Designing a minibinder against Bacteroidota beta-phosphoglucomutase

Target sequence: MSLKACIYDLDGVITDTAKYHYHSWKWVGSQLDYTLTEKQNMKLKGVGRKESLDKILKWSGARISEAEKQNLLVQKNHMYLEFIDKMTPEEAFPGFREFNKLAKAQGIKVAIGSSSRNAIRIIDKLDLVLAFHAIVDGGMTENSKPEPDIFLLAAEKLQCEPSECLVIEDSQAGLTAAKKAGMKSVLYGDDKGIKGAHMQMNSWADADLEKFKSLFS

Starting binder sequence: MSSKVSKEEAKEFFREMKKSSMDNRKFLKFIKKKKEKFGDVLDKELFEKIEKILDKNVDNLSVEDKFELDELKEDLFKKAFYKLQELMK

Here is the predicted structure of the unmutated complex.
């Protein structure tokens, strides 16, 4: 068995857009006379847009019509896209471009598996449009993380077996999805309370492709 | 067969789509201009759905239509992106 594919999460792995999600969801909360905390926002990580709003409504106790929910979702997305529009290529985490180029140079296929419906817009702003063999985002699958759908579709598009794929993720939902997909995984970032990864790293400067390959021997 | 669009034409489509996507009048104009050549290549029904929504009232869409339009724009952006990747290989 050999490593043939790397499947990256986008947010918290390639770039940091969690702060933009927090600002826009905090604004949504303010429209409901509710102050969304950072701790609550962490619970929205990896969660779809509609489901996130339902959680905020539950926490706030607010009751609003479906039309009002749709309006808030449109306004939240608009505000989020304004942040994304100001992103520059320097917002990709240091070392990612170098690692990804090295992996591709060794014949390893590379894909994104992101819950974000805006993944392609972010990748475009990072000047990474041509960096990946496949991009799977939140609108392409029926079930979001922690279900394996996103990663299984990515492997299918790469024409790789799940047992040949390495997932790089920063969230419990993502690592659970990788496990359900039958894939090995690396945790990017602090491992406190997050379980199930085969390896962990805190930056792309620490990424060791030969060490990753050793998981598949 | 399905590649009746050159690499250069796909790049121009993608660039023009990005420039027009935030202005409904410009986007409607873009959709109408590109529908015949790129409709069958990307997704003819998608072009028709976008055009139908925008033709209703380009300057004052309902909340429901704004929400649907956002989703359709994302779908078109993705299809254009994948087509460009295909042609660049």
């Amino acid at each position: 068995m050999s490593l043939k594919a790397c499947i990256y999460d986008l947010d918290g792995v390639i770039t940091d857009t969690a702060k933009y999600h927090y600002h826009s969801w905090k604004w949504v909360g303010s429209q409901l006379d509710y102050t969304l905390t950072e701790k609550q926002n962490m619970k929205l990580k990896g969660v779809g847009r509609k489901e996130s709003l339902d959680k905020i409504l539950k926490w706030s106790g607010a009751r609003i019509s479906e039309a009002e929910k749709q309006n808030l979702l449109v306004q939240k997305n608009h505000m989020y896209l304004e942040f994304i529009d100001k992103m520059t290529p320097e917002e990709a985490f240091p070392g990612f471009r170098e690692f990804n180029k090295l992996a591709k140079a060794q014949g390893i296929k590379v894909a994104i598996g992101s819950s974000s419906r805006n993944a392609i817009r972010i990748i475009d702003k990072l000047d990474l449009v041509l960096a990946f063999h496949a991009i799977v985002d939140g609108g392409m699958t029926e079930n979001s993380k922690p279900e394996p759908d996103i990663f299984l579709l990515a492997a299918e598009k790469l024409q790789c077996e799940p047992s040949e794929c390495l997932v790089i993720e920063d969230s419990q939902a993502g690592l659970t999805a990788a496990k359900k997909a039958g894939m090995k995984s690396v945790l990017y970032g602090d491992d406190k309370g997050i379980k199930g990864a085969h390896m962990q790293m805190n930056s792309w400067a620490d990424a060791d492709l030969e060490k990753f390959k050793s998981l598949f021997s | 067969m399905s590649s009746k669009v050159s690499k250069e034409e796909a790049k121009e489509f993608f660039r023009e789509m990005k420039k027009s996507s935030m202005d409904n009048r410009k986007f409607l104009k873009f959709i109408k201009k590109k529908k015949e050549k790129f409709g069958d290549v990307l997704d003819k029904e998608l072009f028709e759905k976008i055009e139908k929504i925008l033709d209703k009232n380009v300057d004052n869409l309902s909340v429901e239509d704004k929400f649907e339009l956002d989703e359709l724009k994302e779908d078109l952006f993705k299809k254009a992106f994948y087509k460009l990747q295909e042609l660049m290989k």

The binder's fourth helix lies across a site on beta-phosphoglucomutase that runs from a helical face bearing Arg49, Leu73 and Val74 to a largely nonpolar patch around Ile120, Val129 and Ile135. Every structure and outcome here is computed, not measured. Each design makes one swap in the parent, the best binder so far.

1. Q: What happens when binder Lys78, in the fourth helix, changes to Arg? A: Predicted affinity increases, and this design becomes the parent. Both side chains touch target Ile120 and form a salt bridge with Asp137, but Arg also reaches Gly139 and Met140. That wider contact may help, as may a new salt bridge between binder Glu71 and target Lys50.

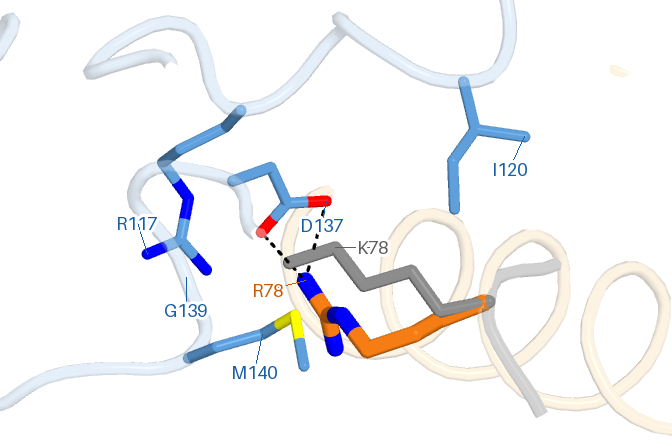
Lys78 to Arg, with the old side chain gray, the new one orange, and target residues including Ile120, Asp137 and Met140 blue. In every panel, a dashed line is a polar contact in that particular model; the text goes by what most predictions agree on, which may be fewer bonds.

2. Q: What does Phe14 to Trp do in the binder's first helix? A: It gives a better predicted binder and is carried forward. Trp keeps the contacts with target Ile120 and Asp124 and adds Val129. It also hydrogen bonds to Asp124, which a Phe ring cannot do, so both size and polarity may contribute.

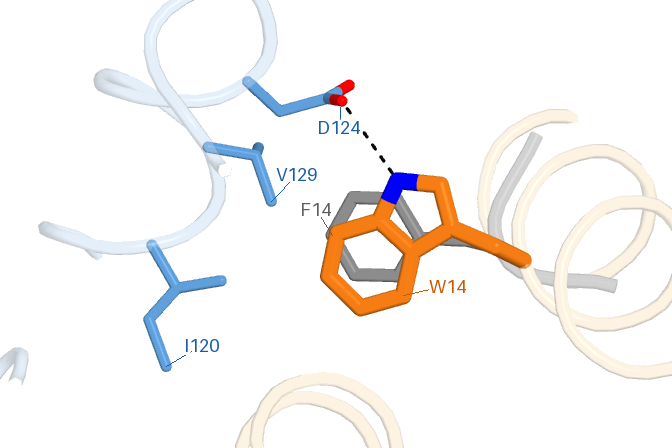
Phe14 to Trp, with target Ile120, Asp124 and Val129.

3. Q: How does Phe81 to Val fare in the binder's fourth helix? A: Predicted affinity decreases sharply, so Phe stays. The ring rests against target Ile120, Val129 and Ile135, whereas Val falls short of Ile135, probably leaving this nonpolar patch underfilled. Binder Glu74 also loses its salt bridge to target Arg49.

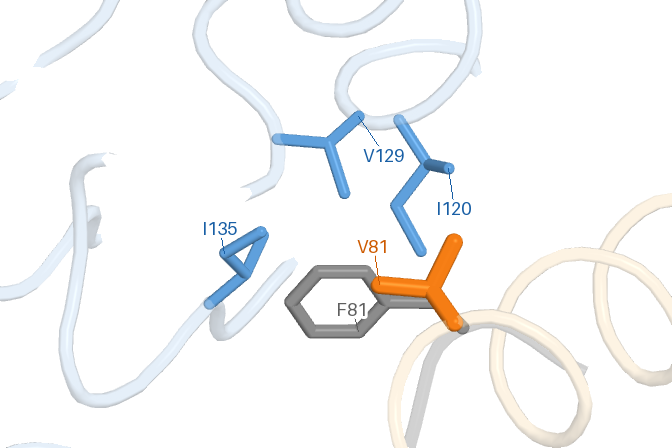
Phe81 to Val, with target Ile120, Val129 and Ile135.

4. Q: What follows from Asp70 to Met, earlier in that helix? A: The swap is predicted to stabilize the complex and joins the parent. A hydrogen bond to target His78 gives way to packing against Arg49, Val74 and Asn77, suggesting that a flexible nonpolar chain suits this spot. Elsewhere, binder Met22 meets target His78, and binder Asp75 pairs with target Arg117.

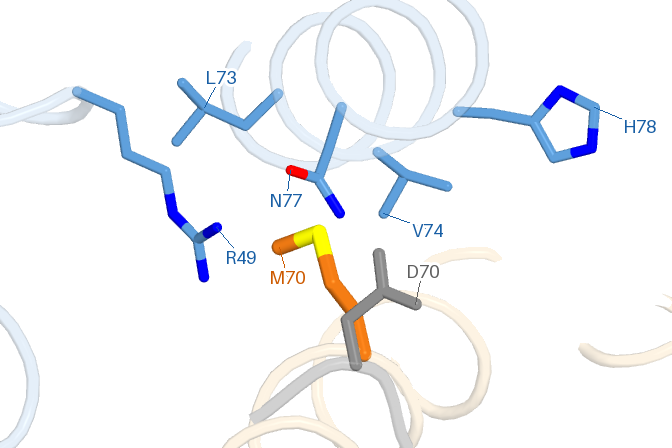
Asp70 to Met, with target Arg49, Val74, Asn77 and His78.

5. Q: What about Met88 to Ile, near the binder's C terminus? A: Predicted affinity is essentially unchanged, and Met stays. Either side chain lies against target Leu130, so branching appears to add nothing.

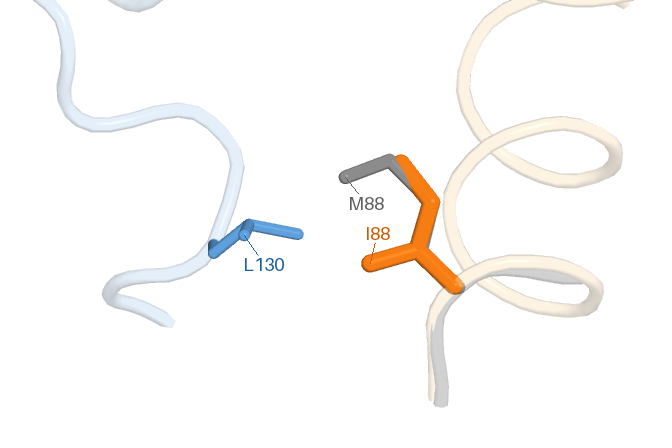
Met88 to Ile, beside target Leu130.

6. Q: What is the effect of Lys34 to Tyr in the binder's second helix? A: The design is predicted to bind about as well as the parent, which is retained. Neither residue makes lasting contact with the target, which probably explains the result, although binder Val63 gains a contact with target Ala67.

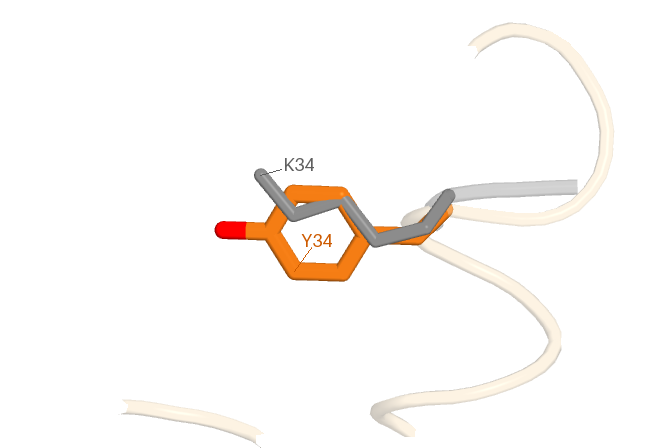
Lys34 to Tyr, with no target residue near enough to show.

7. Q: How does the complex respond to Glu74 to Ser in the binder's fourth helix? A: The swap is expected to reduce affinity greatly and is dropped. Glu forms salt bridges with target Arg49 and Arg117, while the short, neutral Ser only grazes Arg117. Binder Glu71 picks up both arginines, but apparently cannot make up the loss.

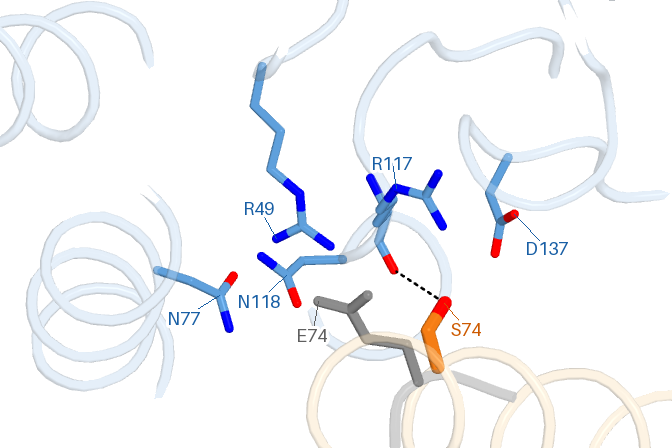
Glu74 to Ser, with target residues including Arg49 and Arg117.

8. Q: What does Phe67 to Arg do, early in the same helix? A: It makes a much poorer predicted binder, so the parent stands. Phe nestles among target Lys50, Gln70, Leu73 and Val74, but Arg keeps only Gln70. A charged group probably suits this greasy surface badly. Binder Met70 and Asp75 also lose their respective contacts with target Arg49 and Arg117.

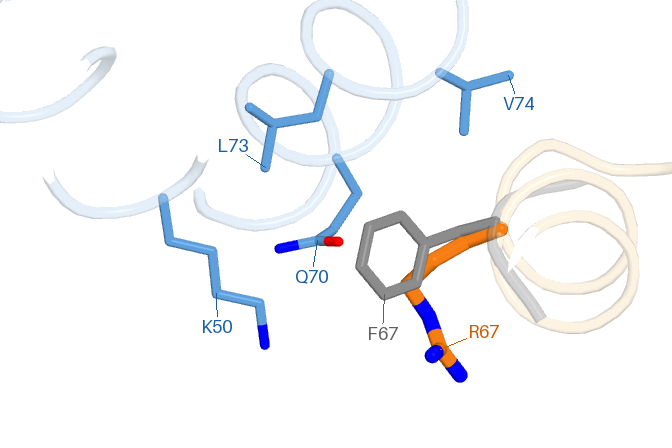
Phe67 to Arg, with target Lys50, Gln70, Leu73 and Val74.

9. Q: What comes of changing binder Met70 to Glu? A: Predicted affinity decreases, and Met is kept. Glu still touches target Val74 and Asn77, adding a salt bridge to Arg49 and a hydrogen bond to Asn77. The cost of partly burying a charge may outweigh these bonds, and binder Asp75 also loses its pairing with target Arg117.

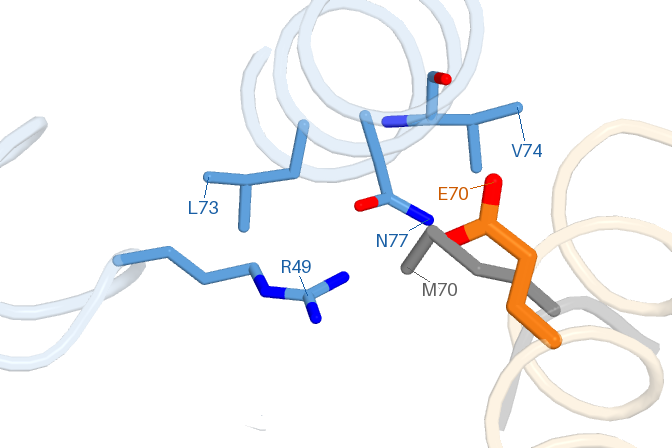
Met70 to Glu, with target Arg49, Leu73, Val74 and Asn77.

10. Q: How does Phe77 to Met fare, midway along the binder's fourth helix? A: Expected affinity stays about level, and the swap is not adopted. Phe touches target Arg121, and Met touches both Arg121 and Ile120. Either nonpolar side chain seems adequate.

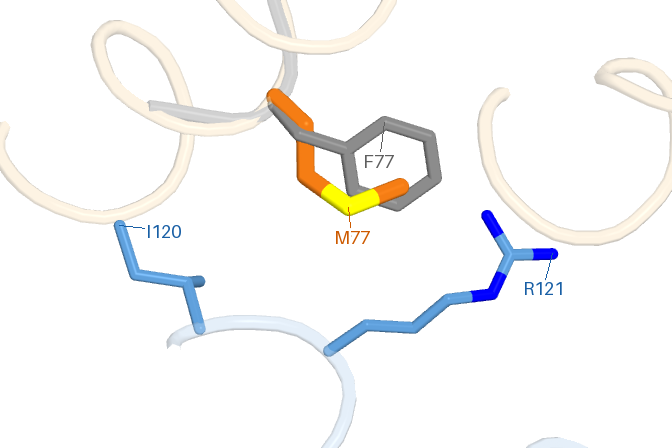
Phe77 to Met, with target Ile120 and Arg121.

11. Q: What happens when Arg78 to Asp reverses a charge on the binder? A: Predicted affinity hardly moves, so Arg remains. Arg pairs with target Asp137 but sits near the positive Arg117; Asp pairs with Arg117 but sits near Asp137. Each charge thus meets one attraction and one repulsion, which may explain the tie. Asp gives up target Ile120 and Gly139 but keeps Met140, a contact the original Lys lacks.

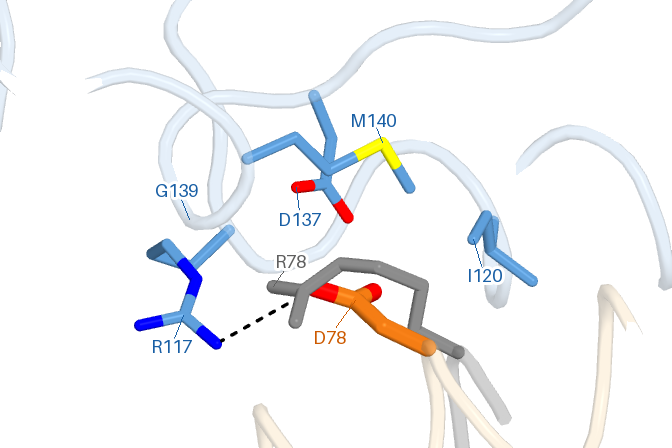
Arg78 to Asp, with target Arg117, Asp137 and Met140.

12. Q: What is the result of swapping binder Phe67 to Glu? A: This is predicted to destabilize the complex severely, and Phe is retained. Glu only brushes target Lys50, Gln70 and Val74 and misses Leu73, while binder Asp75 separates from target Arg117. Since both charges fare badly here, lost ring packing is the likely cause.

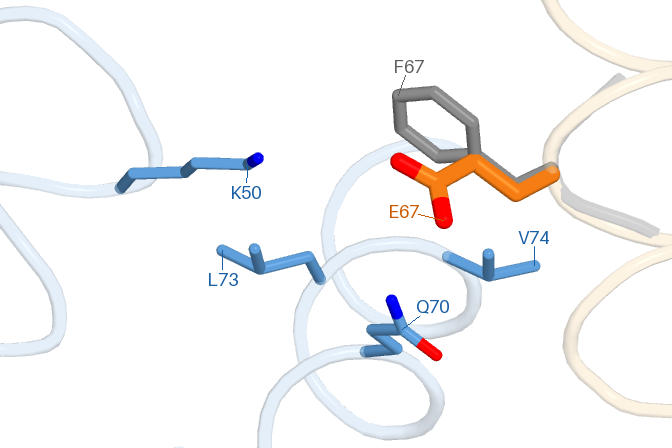
Phe67 to Glu, with target Lys50, Gln70, Leu73 and Val74.

13. Q: What about Glu71 to Met, one turn further along the binder helix? A: The design is neither a better nor a poorer predicted binder, and Glu stays. Both residues lean on target Arg117, suggesting that this contact does not depend on charge.

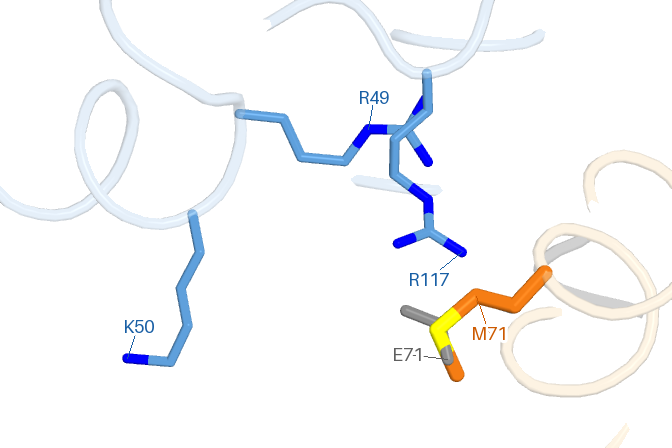
Glu71 to Met, with target Arg49, Lys50 and Arg117.

14. Q: What does Met88 to Glu do at the end of that helix? A: It leaves predicted affinity much as it is, and the parent is unchanged. Glu touches target Leu130 just as Met and Ile do, so this peripheral position appears tolerant.

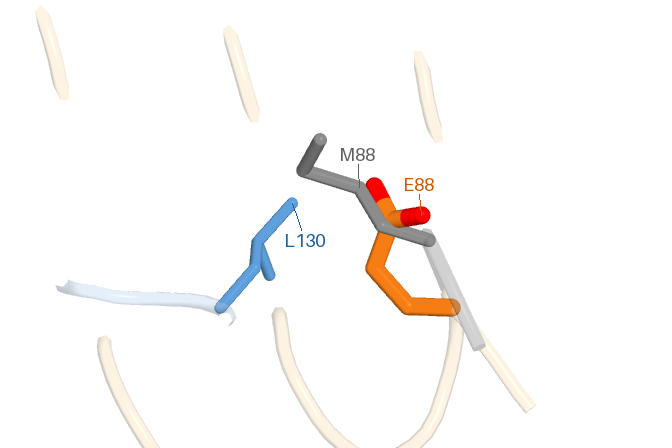
Met88 to Glu, beside target Leu130.

15. Q: How does Gln85 to Arg fare in the binder's fourth helix? A: The swap is expected to enhance affinity and is kept. Gln hydrogen bonds to the backbone of target Phe132. Arg keeps that bond, adds one to the Val129 backbone, and lies against Val129 and Ile135, so its reach and hydrogen bond donors probably help. Binder Phe81 gains target Ile123 and binder Met88 gains target Val129, while binder Trp14 and Arg78 lose touch with target Ile120.

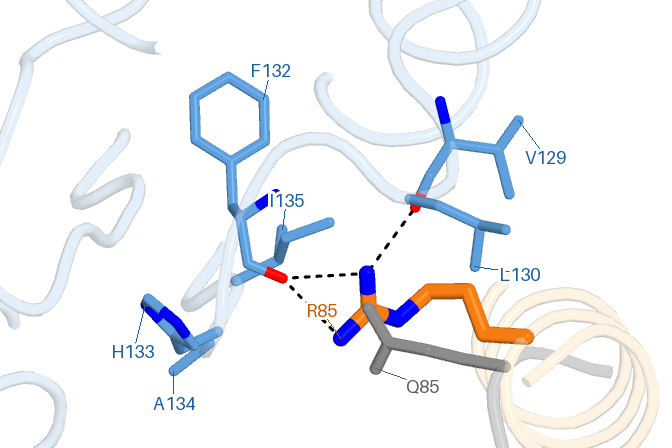
Gln85 to Arg, with target Val129, Phe132 and Ile135.

The best design overall combines Phe14 to Trp, Asp70 to Met, Lys78 to Arg and Gln85 to Arg, and is a far better predicted binder than the start.

Final binder sequence: MSSKVSKEEAKEFWREMKKSSMDNRKFLKFIKKKKEKFGDVLDKELFEKIEKILDKNVDNLSVEDKFELMELKEDLFRKAFYKLRELMK

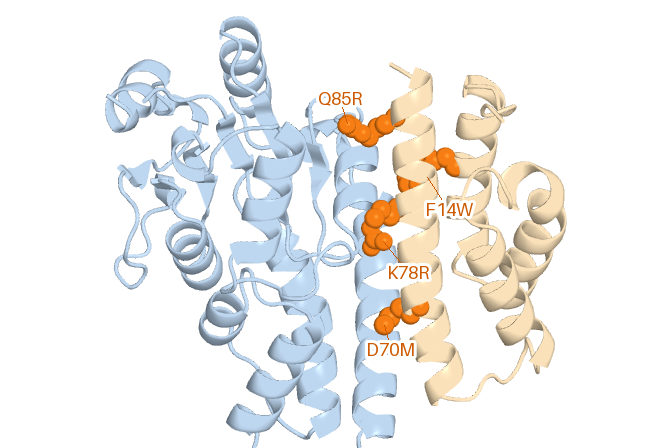
The final complex, with the target pale blue, the binder pale orange, and side chains that differ from the start as orange spheres.

Against this target, the predictions favor a binder helix with aromatic rings at 67 and 81, covering the nonpolar surfaces around target Val74 and Ile135. Between them, they favor nonpolar Met at binder position 70 and Glu at 74, where it reaches target Arg49 and Arg117. Binder Arg85 and Trp14 each combine packing with hydrogen bonds, to the target's loop backbone and Asp124 respectively. At binder position 78, Arg is preferred to Lys, although Asp does about as well as Arg.

Binder positions 34, 71, 77 and 88 tolerate the swaps tried. The changes to avoid, according to the predictions, are a charged residue at 67, an acid at 70, a short neutral residue such as Ser at 74, and a small one such as Val at 81.